# A minibinder on the β-sheet of a bacterial PH domain

The starting design is a 92-residue minibinder that lays four strands against the β-sheet of its target, a bacterial Pleckstrin homology domain-containing protein from Bacillaceae.

Target sequence: MRFIAQHPYIKVSRQIKWTEQKIIEEELSLILYEDRIETQFHVHYIRDVWDVSYKSTSAGTGLLYLHTRSGVNAFYVKQNPSQFIDHFIKIKASL

Starting binder sequence: DDPLSILETFRLDIRGFIVSVVIFRDGDNLNVHLFIRRRSSKRRGPRRIVTIAPFPFPPYDEGEYERAIRRVRREVRKIARRIVRELLEEER

A model of the two together, with the target as the first chain:
């Protein structure tokens, strides 16, 4: 079974210790299938995802949002996810 | 440059609207995005999208961080209530 689309996102972990912070970046993928979007630890079935949207924040980067029945999930992205979103819209329209 | 990081997400239920809130750090500021929709809406997208003016992000110690986030949550709730009131008046 092949996925329909994927888009990289960055998981940033920060630790504040005394007056220093340690920054760890991990590149992960959002993966779109016909019935679901998979993230590192979660599966979001498309019937429960109302919308996928993007807002740019800094030059070339921004936030991808999954708007779900249980709330919003945000993902830091370094590339514009327009193709991922277009695929989602087509799947959502066909349901 | 510091990478963007998502600090907190939460949901408010106000007078028939769902307000989804994302607080994130971008550089030296806390930024907030709001997504507002009717709970009963079948539309794909939100009724209203809001970007709140940034709050300074000064502290490195845990106490100041928690106080800053608490202040942001309080201000966000006030703004969300105001916007929901405006949306309800538009429906009249």
């Amino acid at each position: 079974m092949r996925f329909i689309a994927q888009h990289p996102y960055i998981k940033v972990s920060r630790q504040i210790k005394w007056t220093e912070q340690k920054i760890i970046e991990e590149e992960l993928s959002l993966i779109l299938y016909e019935d679901r979007i998979e993230t590192q630890f979660h599966v979001h079935y498309i019937r429960d995802v109302w919308d996928v949207s993007y807002k740019s924040t800094s030059a070339g980067t921004g936030l991808l949002y999954l708007h779900t029945r249980s709330g919003v999930n945000a993902f830091y992205v370094k590339q514009n996810p327009s193709q991922f979103i277009d695929h989602f819209i087509k799947i959502k329209a066909s349901l | 440059d510091d990478p963007l990081s998502i600090l907190e997400t939460f949901r408010l239920d106000i007078r028939g609207f769902i307000v989804s809130v994302v607080i994130f750090r971008d550089g030296d500021n806390l930024n907030v995005h709001l997504f507002i929709r009717r709970r009963s809406s079948k539309r794909r997208g939100p009724r209203r999208i809001v970007t709140i003016a940034p709050f300074p992000f000064p502290p490195y110690d845990e106490g100041e961080y928690e106080r800053a986030i608490r202040r942001v949550r309080r201000e966000v709730r006030k703004i969300a209530r105001r916007i929901v009131r405006e949306l309800l008046e538009e429906e009249r």

In the middle of the interface, binder L4, I6, V22 and F24 cover a largely nonpolar surface that includes target L63, Y65, V72, A74 and Y76. On one side, the binder's N-terminus lies by target V12 and R14. On the other, binder I18, R37 and R44 approach target W50 and D51.

All the complexes here are computed models, and the binding outcomes are predicted from them, not measured. Each trial mutates the binder and is compared with the reference, the best design up to that point.

## The central sheet and its margins

Trial 1, L4→A + F35→Y, is predicted to impair binding severely. In the reference, binder L4 rests against target T57, L63 and Y76, and binder F35 against target K55, Y65 and H67. The variant cannot be placed reliably, so its contacts are unknown. Alanine removes much of a nonpolar side chain and tyrosine adds a hydroxyl that needs room and a partner; either could be responsible.

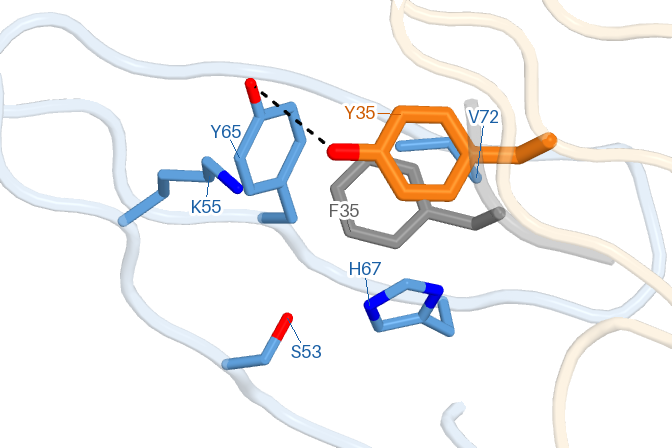
F35→Y beside target K55, Y65 and H67, with the old side chain in gray, the new one in orange and target residues in blue. The close-ups each come from a single predicted structure, whose polar contacts are dashed; the text goes by what most predictions agree on, which may be fewer bonds.

In trial 2, F24→M + D26→E, predicted binding is reduced. Methionine keeps the phenylalanine's contact with target L63 but loses target T57, and glutamate drops the aspartate's hydrogen bond to target S58. A flat ring may cover this patch better than a flexible chain, although neighbouring contacts also shift and neither mutation is tested alone.

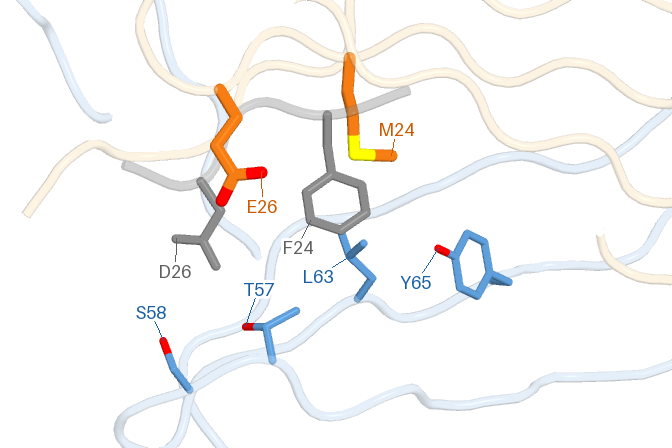
F24→M + D26→E near target T57, S58 and L63.

Trial 3, V22→W + Y60→I, ranks far worse. Binder V22 sits among target Y65, V72 and A74, while binder Y60 has no consistent partner in the starting design. Modelling finds no convincing arrangement for the variant. My suspicion is that tryptophan is too bulky for the valine's place between the sheets, but an effect of the loop mutation cannot be excluded.

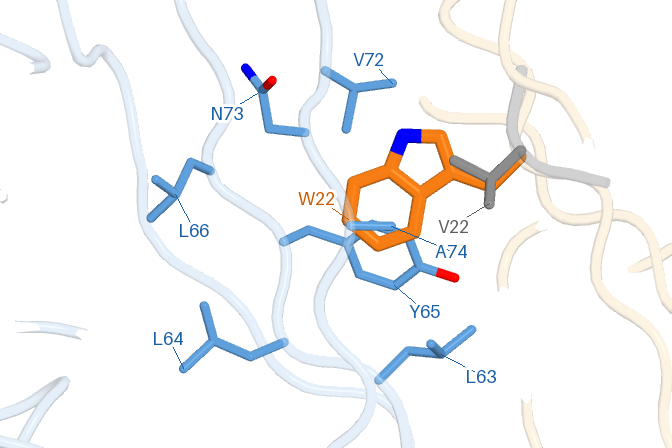
V22→W laid onto the earlier design's pose, among target L63, Y65, V72 and A74.

With R25→S + D26→L in trial 4, predicted binding is essentially unchanged. Serine removes a positive charge from beside target R14, and leucine trades the hydrogen bond to target S58 for a glancing contact with target T57. Target R14 also loses its salt bridge to binder D2 and its hydrogen bond to binder S5, so gains and losses may cancel. The starting design remains the reference.

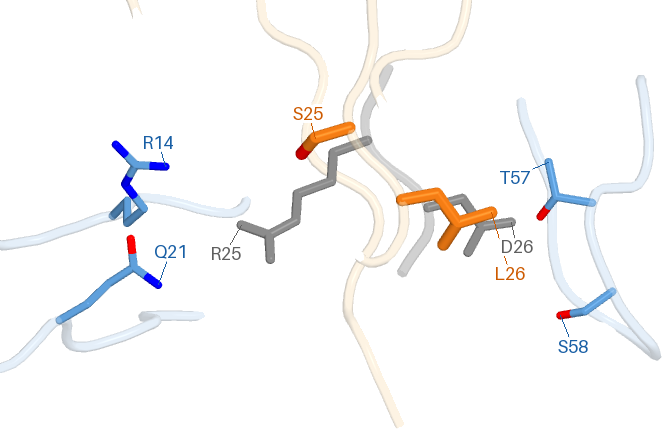
R25→S + D26→L with target R14, T57 and S58.

## The flanks at target R14 and W50

Trial 5, R44→A + G45→P, is expected to give a weaker binder. Binder R44 lies against target I89 and forms a salt bridge with target D51, which binder G45 only brushes. Neither replacement holds a contact. The lost charge pair is a plausible cause, though proline may also restrict a loop that glycine leaves flexible.

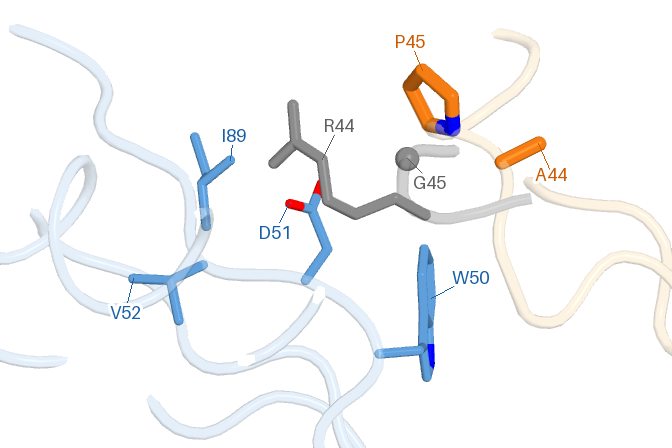
R44→A + G45→P near target W50, D51 and I89.

Trial 6 combines P3→M + S5→F and ranks worse. Methionine still meets target V12, I23 and E25, but the backbone hydrogen bond from this position to target R14 disappears. Phenylalanine touches target V12 and R14 without replacing the serine's hydrogen bond, and binder D2 loses its salt bridge. Target R14 thus exchanges polar partners for a nonpolar neighbour, probably a poor trade for a charged group.

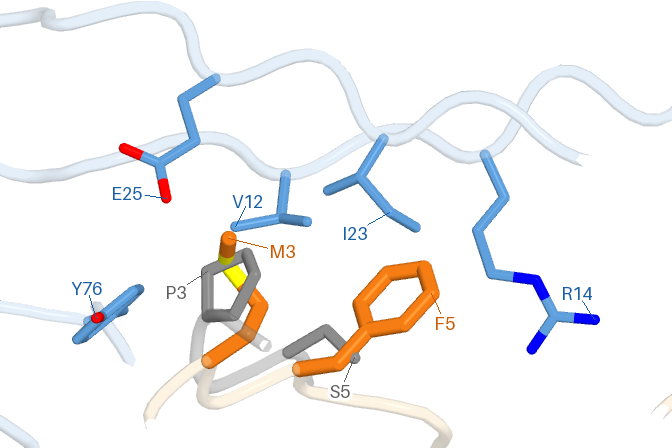
P3→M + S5→F with target V12, R14, I23 and E25.

In trial 7, S5→E + K42→P, predicted binding is greatly improved. Glutamate keeps the contact with target V12 and turns the serine's hydrogen bond to target R14 into a salt bridge. Where lysine had no regular partner, proline settles against target W50. Binder R43 joins it there, and binder R37 gains target H67, while the salt bridges of binder D2 and R44 lapse.

Charge pairing on one flank and ring contact on the other are both reasonable explanations, and the trial cannot divide the credit. Both mutations enter the reference.

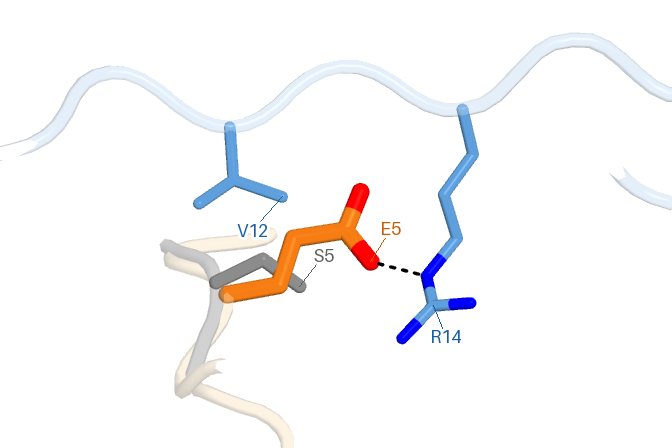
S5→E beside target V12 and R14.

Trial 8, P3→Y + R37→T, is expected to reduce affinity sharply. Binder P3 now touches target V12, I23, E25 and Y76, of which tyrosine retains only I23. Binder R37 lies along target W50 and H67 and hydrogen-bonds to the histidine; threonine, apparently too short, engages neither. Both flanks lose contacts at once.

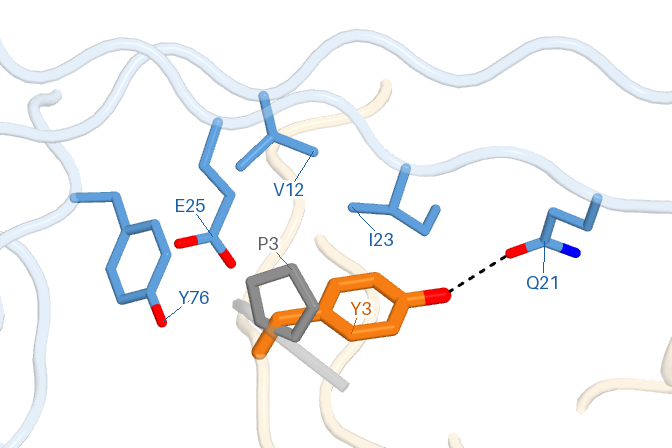
P3→Y among target V12, I23, E25 and Y76.

Trial 9, F24→N + R37→H, ranks far worse than the reference. No dependable complex emerges, so only the old contacts can guide us. Asparagine puts a small polar group where a ring covered target T57 and L63. Histidine lacks the reach and reliable charge that arginine brought to target W50 and H67. Either change could be costly.

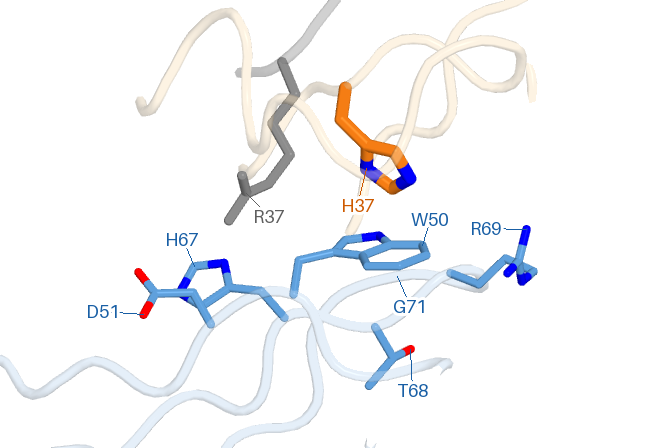
R37→H near target W50, D51 and H67.

Trial 10 makes P3→I alone, and predicted binding stays about level. Isoleucine keeps target V12 and I23 but gives up target E25 and Y76, which suggests that those contacts, and the proline ring itself, are dispensable. The reference keeps its proline.

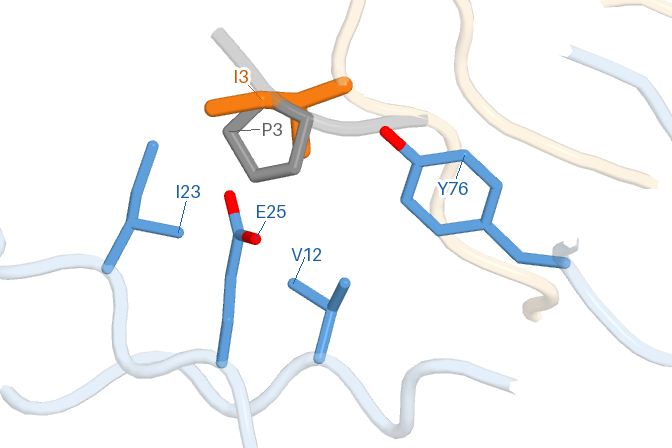
P3→I with target V12, I23, E25 and Y76.

## The strands around target V72 and L63

Trial 11, V22→Q + I49→V, ranks about the same as the reference. Glutamine stays against target Y65 while losing target V72 and A74, and the new valine meets target K55 as isoleucine did. Binder F35 picks up target V72, perhaps compensating. Despite its nonpolar surroundings, binder position 22 seems to accept a moderately sized polar residue. Neither mutation is kept.

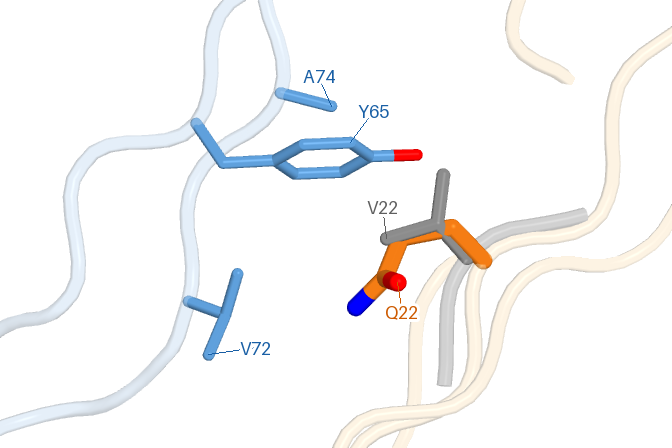
V22→Q among target Y65, V72 and A74.

Trial 12, S20→D, is predicted to improve binding. Aspartate touches target V72 just as serine did, so its own target contacts do not explain the gain. The difference appears at binder R11, on the neighbouring strand, which now reaches target W50 and hydrogen-bonds to the backbone of target T68. The carboxylate may help orient that arginine, though this is an inference. The mutation is carried forward.

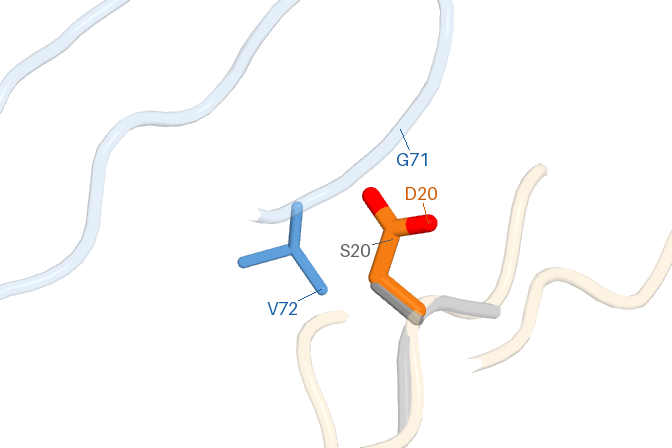
S20→D beside target G71 and V72.

Trial 13, L4→I + D26→L, is expected to enhance affinity. Isoleucine meets the same target residues as the leucine it replaces: T57, G62, L63 and Y76. Binder D26 has no lasting contact in this reference, and its replacement only grazes target T57. The contacts therefore say little about the cause. A β-branched residue may suit the binder's first strand, or removing a charge beside the nonpolar patch may help, although D26→L brought no net gain alongside R25→S. Both mutations join the reference.

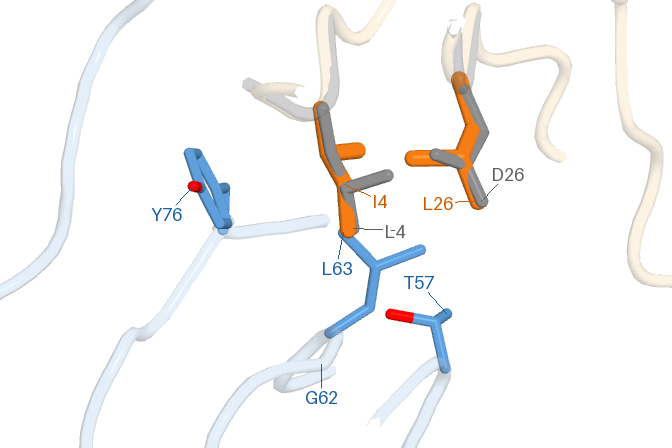
L4→I + D26→L with target T57, G62, L63 and Y76.

In trial 14, I4→M + Y60→D, predicted binding is reduced. Methionine keeps all of the isoleucine's partners. Binder Y60 by now leans on target Q21 and makes a backbone hydrogen bond with it, and aspartate does neither. The penalty could come from methionine's flexibility, from the altered loop and its new charge, or from both.

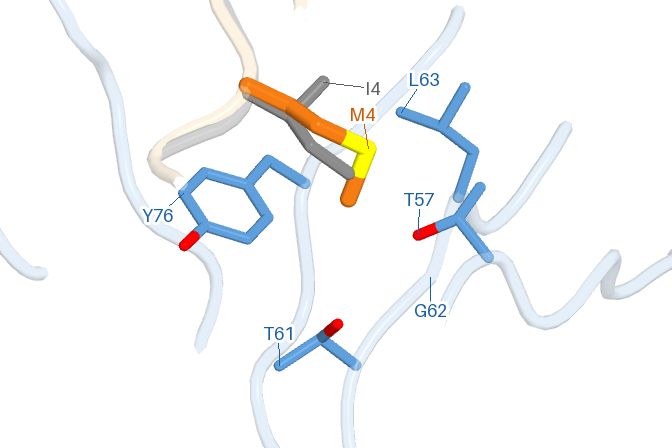
I4→M among target T57, G62, L63 and Y76.

## The polar rim and the adjoining sheet

Trial 15, I18→Y + Y60→L, leaves predicted binding much as it was. Tyrosine takes over the isoleucine's contact with target W50, while leucine lets go of target Q21. Elsewhere, binder R47 gains a salt bridge to target D51 and binder R37 loses its hydrogen bond to target H67. The contact with target Q21 looks replaceable, so its loss alone is a doubtful explanation for trial 14. The reference stands.

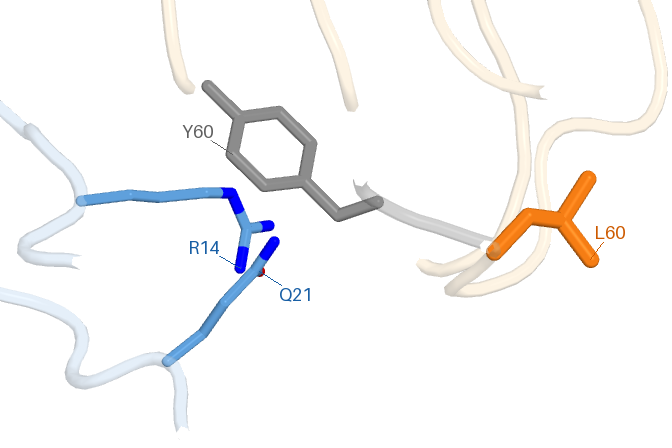
Y60→L near target R14 and Q21.

Trial 16, E5→R + R37→N, is expected to produce a much weaker binder. The salt bridge to target R14 gives way to two positive charges close together. Asparagine also loses everything binder R37 provides, which now includes a salt bridge to target D51 as well as the contacts with target W50 and H67. Both changes look unfavourable electrostatically, and their shares cannot be separated.

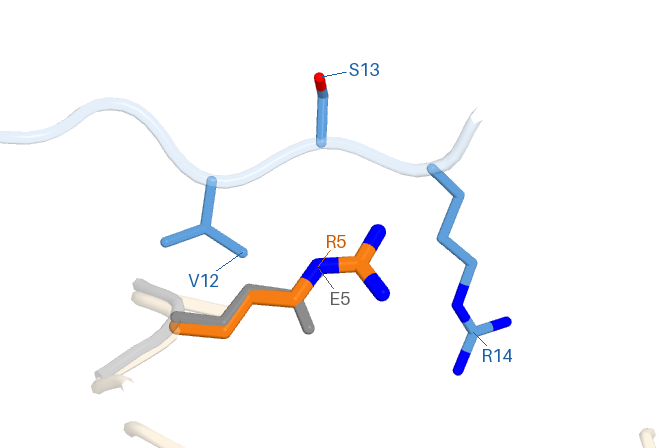
E5→R beside target V12 and R14.

For trial 17, V22→T + I49→L, predicted binding is effectively unchanged. Threonine, like glutamine earlier, keeps target Y65 and loses target V72 and A74. Leucine preserves the contact with target K55. Both binder positions again appear tolerant of modest substitutions, and neither mutation is adopted.

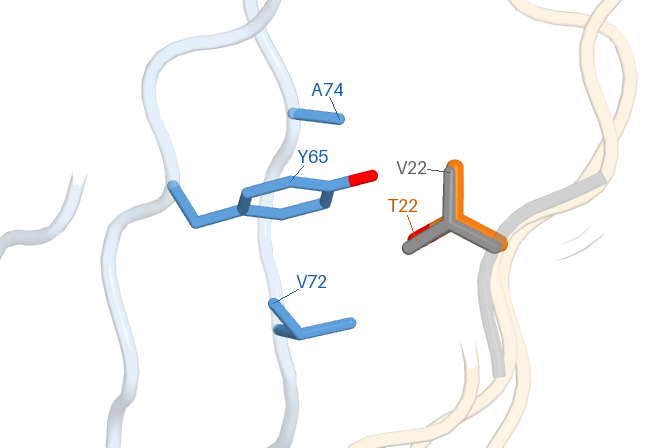
V22→T with target Y65, V72 and A74.

Trial 18, R11→Q, is predicted to impair binding. The arginine lies against target W50 and hydrogen-bonds to the backbone of target T68 and R69, whereas glutamine merely skims target S70 and G71. Binder I18 also loses target W50, and binder T9 and V22 lose target V72. Here the effect belongs to a single mutation, and the likely reason is that glutamine cannot match arginine's length and array of hydrogen-bond donors.

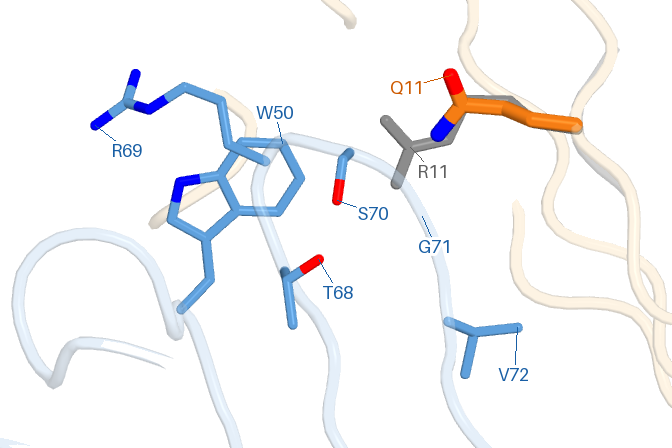
R11→Q near target W50, T68, R69, S70 and G71.

## The interface as a whole

The best design is the one from trial 13, carrying L4→I + S5→E + S20→D + D26→L + K42→P. It ranks far better than the start, and its interface is modelled with confidence.

Final binder sequence: DDPIEILETFRLDIRGFIVDVVIFRLGDNLNVHLFIRRRSSPRRGPRRIVTIAPFPFPPYDEGEYERAIRRVRREVRKIARRIVRELLEEER

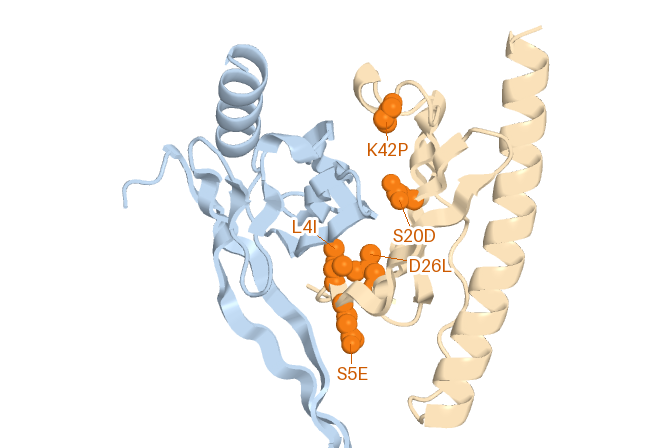
The final complex, with the target in pale blue, the binder in pale orange and side chains that differ from the start as orange spheres.

In the centre, the predictions favor nonpolar cover for the target's sheet. Binder I4, I6 and F24 surround target L63, binder V22 meets target V72 and A74, and binder H33 and F35 lie against target Y65. Variants with alanine or methionine at binder position 4, methionine or asparagine at 24, or tyrosine at 35 all rank worse, though each carries a second mutation. Binder position 22 tolerates threonine or glutamine, but tryptophan is best avoided.

Around that centre, they favor complementary charges and long polar side chains. Binder E5 pairs with target R14, and binder P42 rests on target W50; together they bring the largest predicted gain. Variants with phenylalanine or arginine at binder position 5 fare poorly. Arginine at binder position 37 spans target W50, D51 and H67, and every variant that shortens it ranks far worse, again always with another mutation present. Binder positions 3 and 49 are more forgiving of aliphatic substitutions.

The cleanest evidence comes from single mutations. These favor an arginine at binder position 11, reaching the backbone of target T68 and R69, and an aspartate on the neighbouring binder strand at position 20.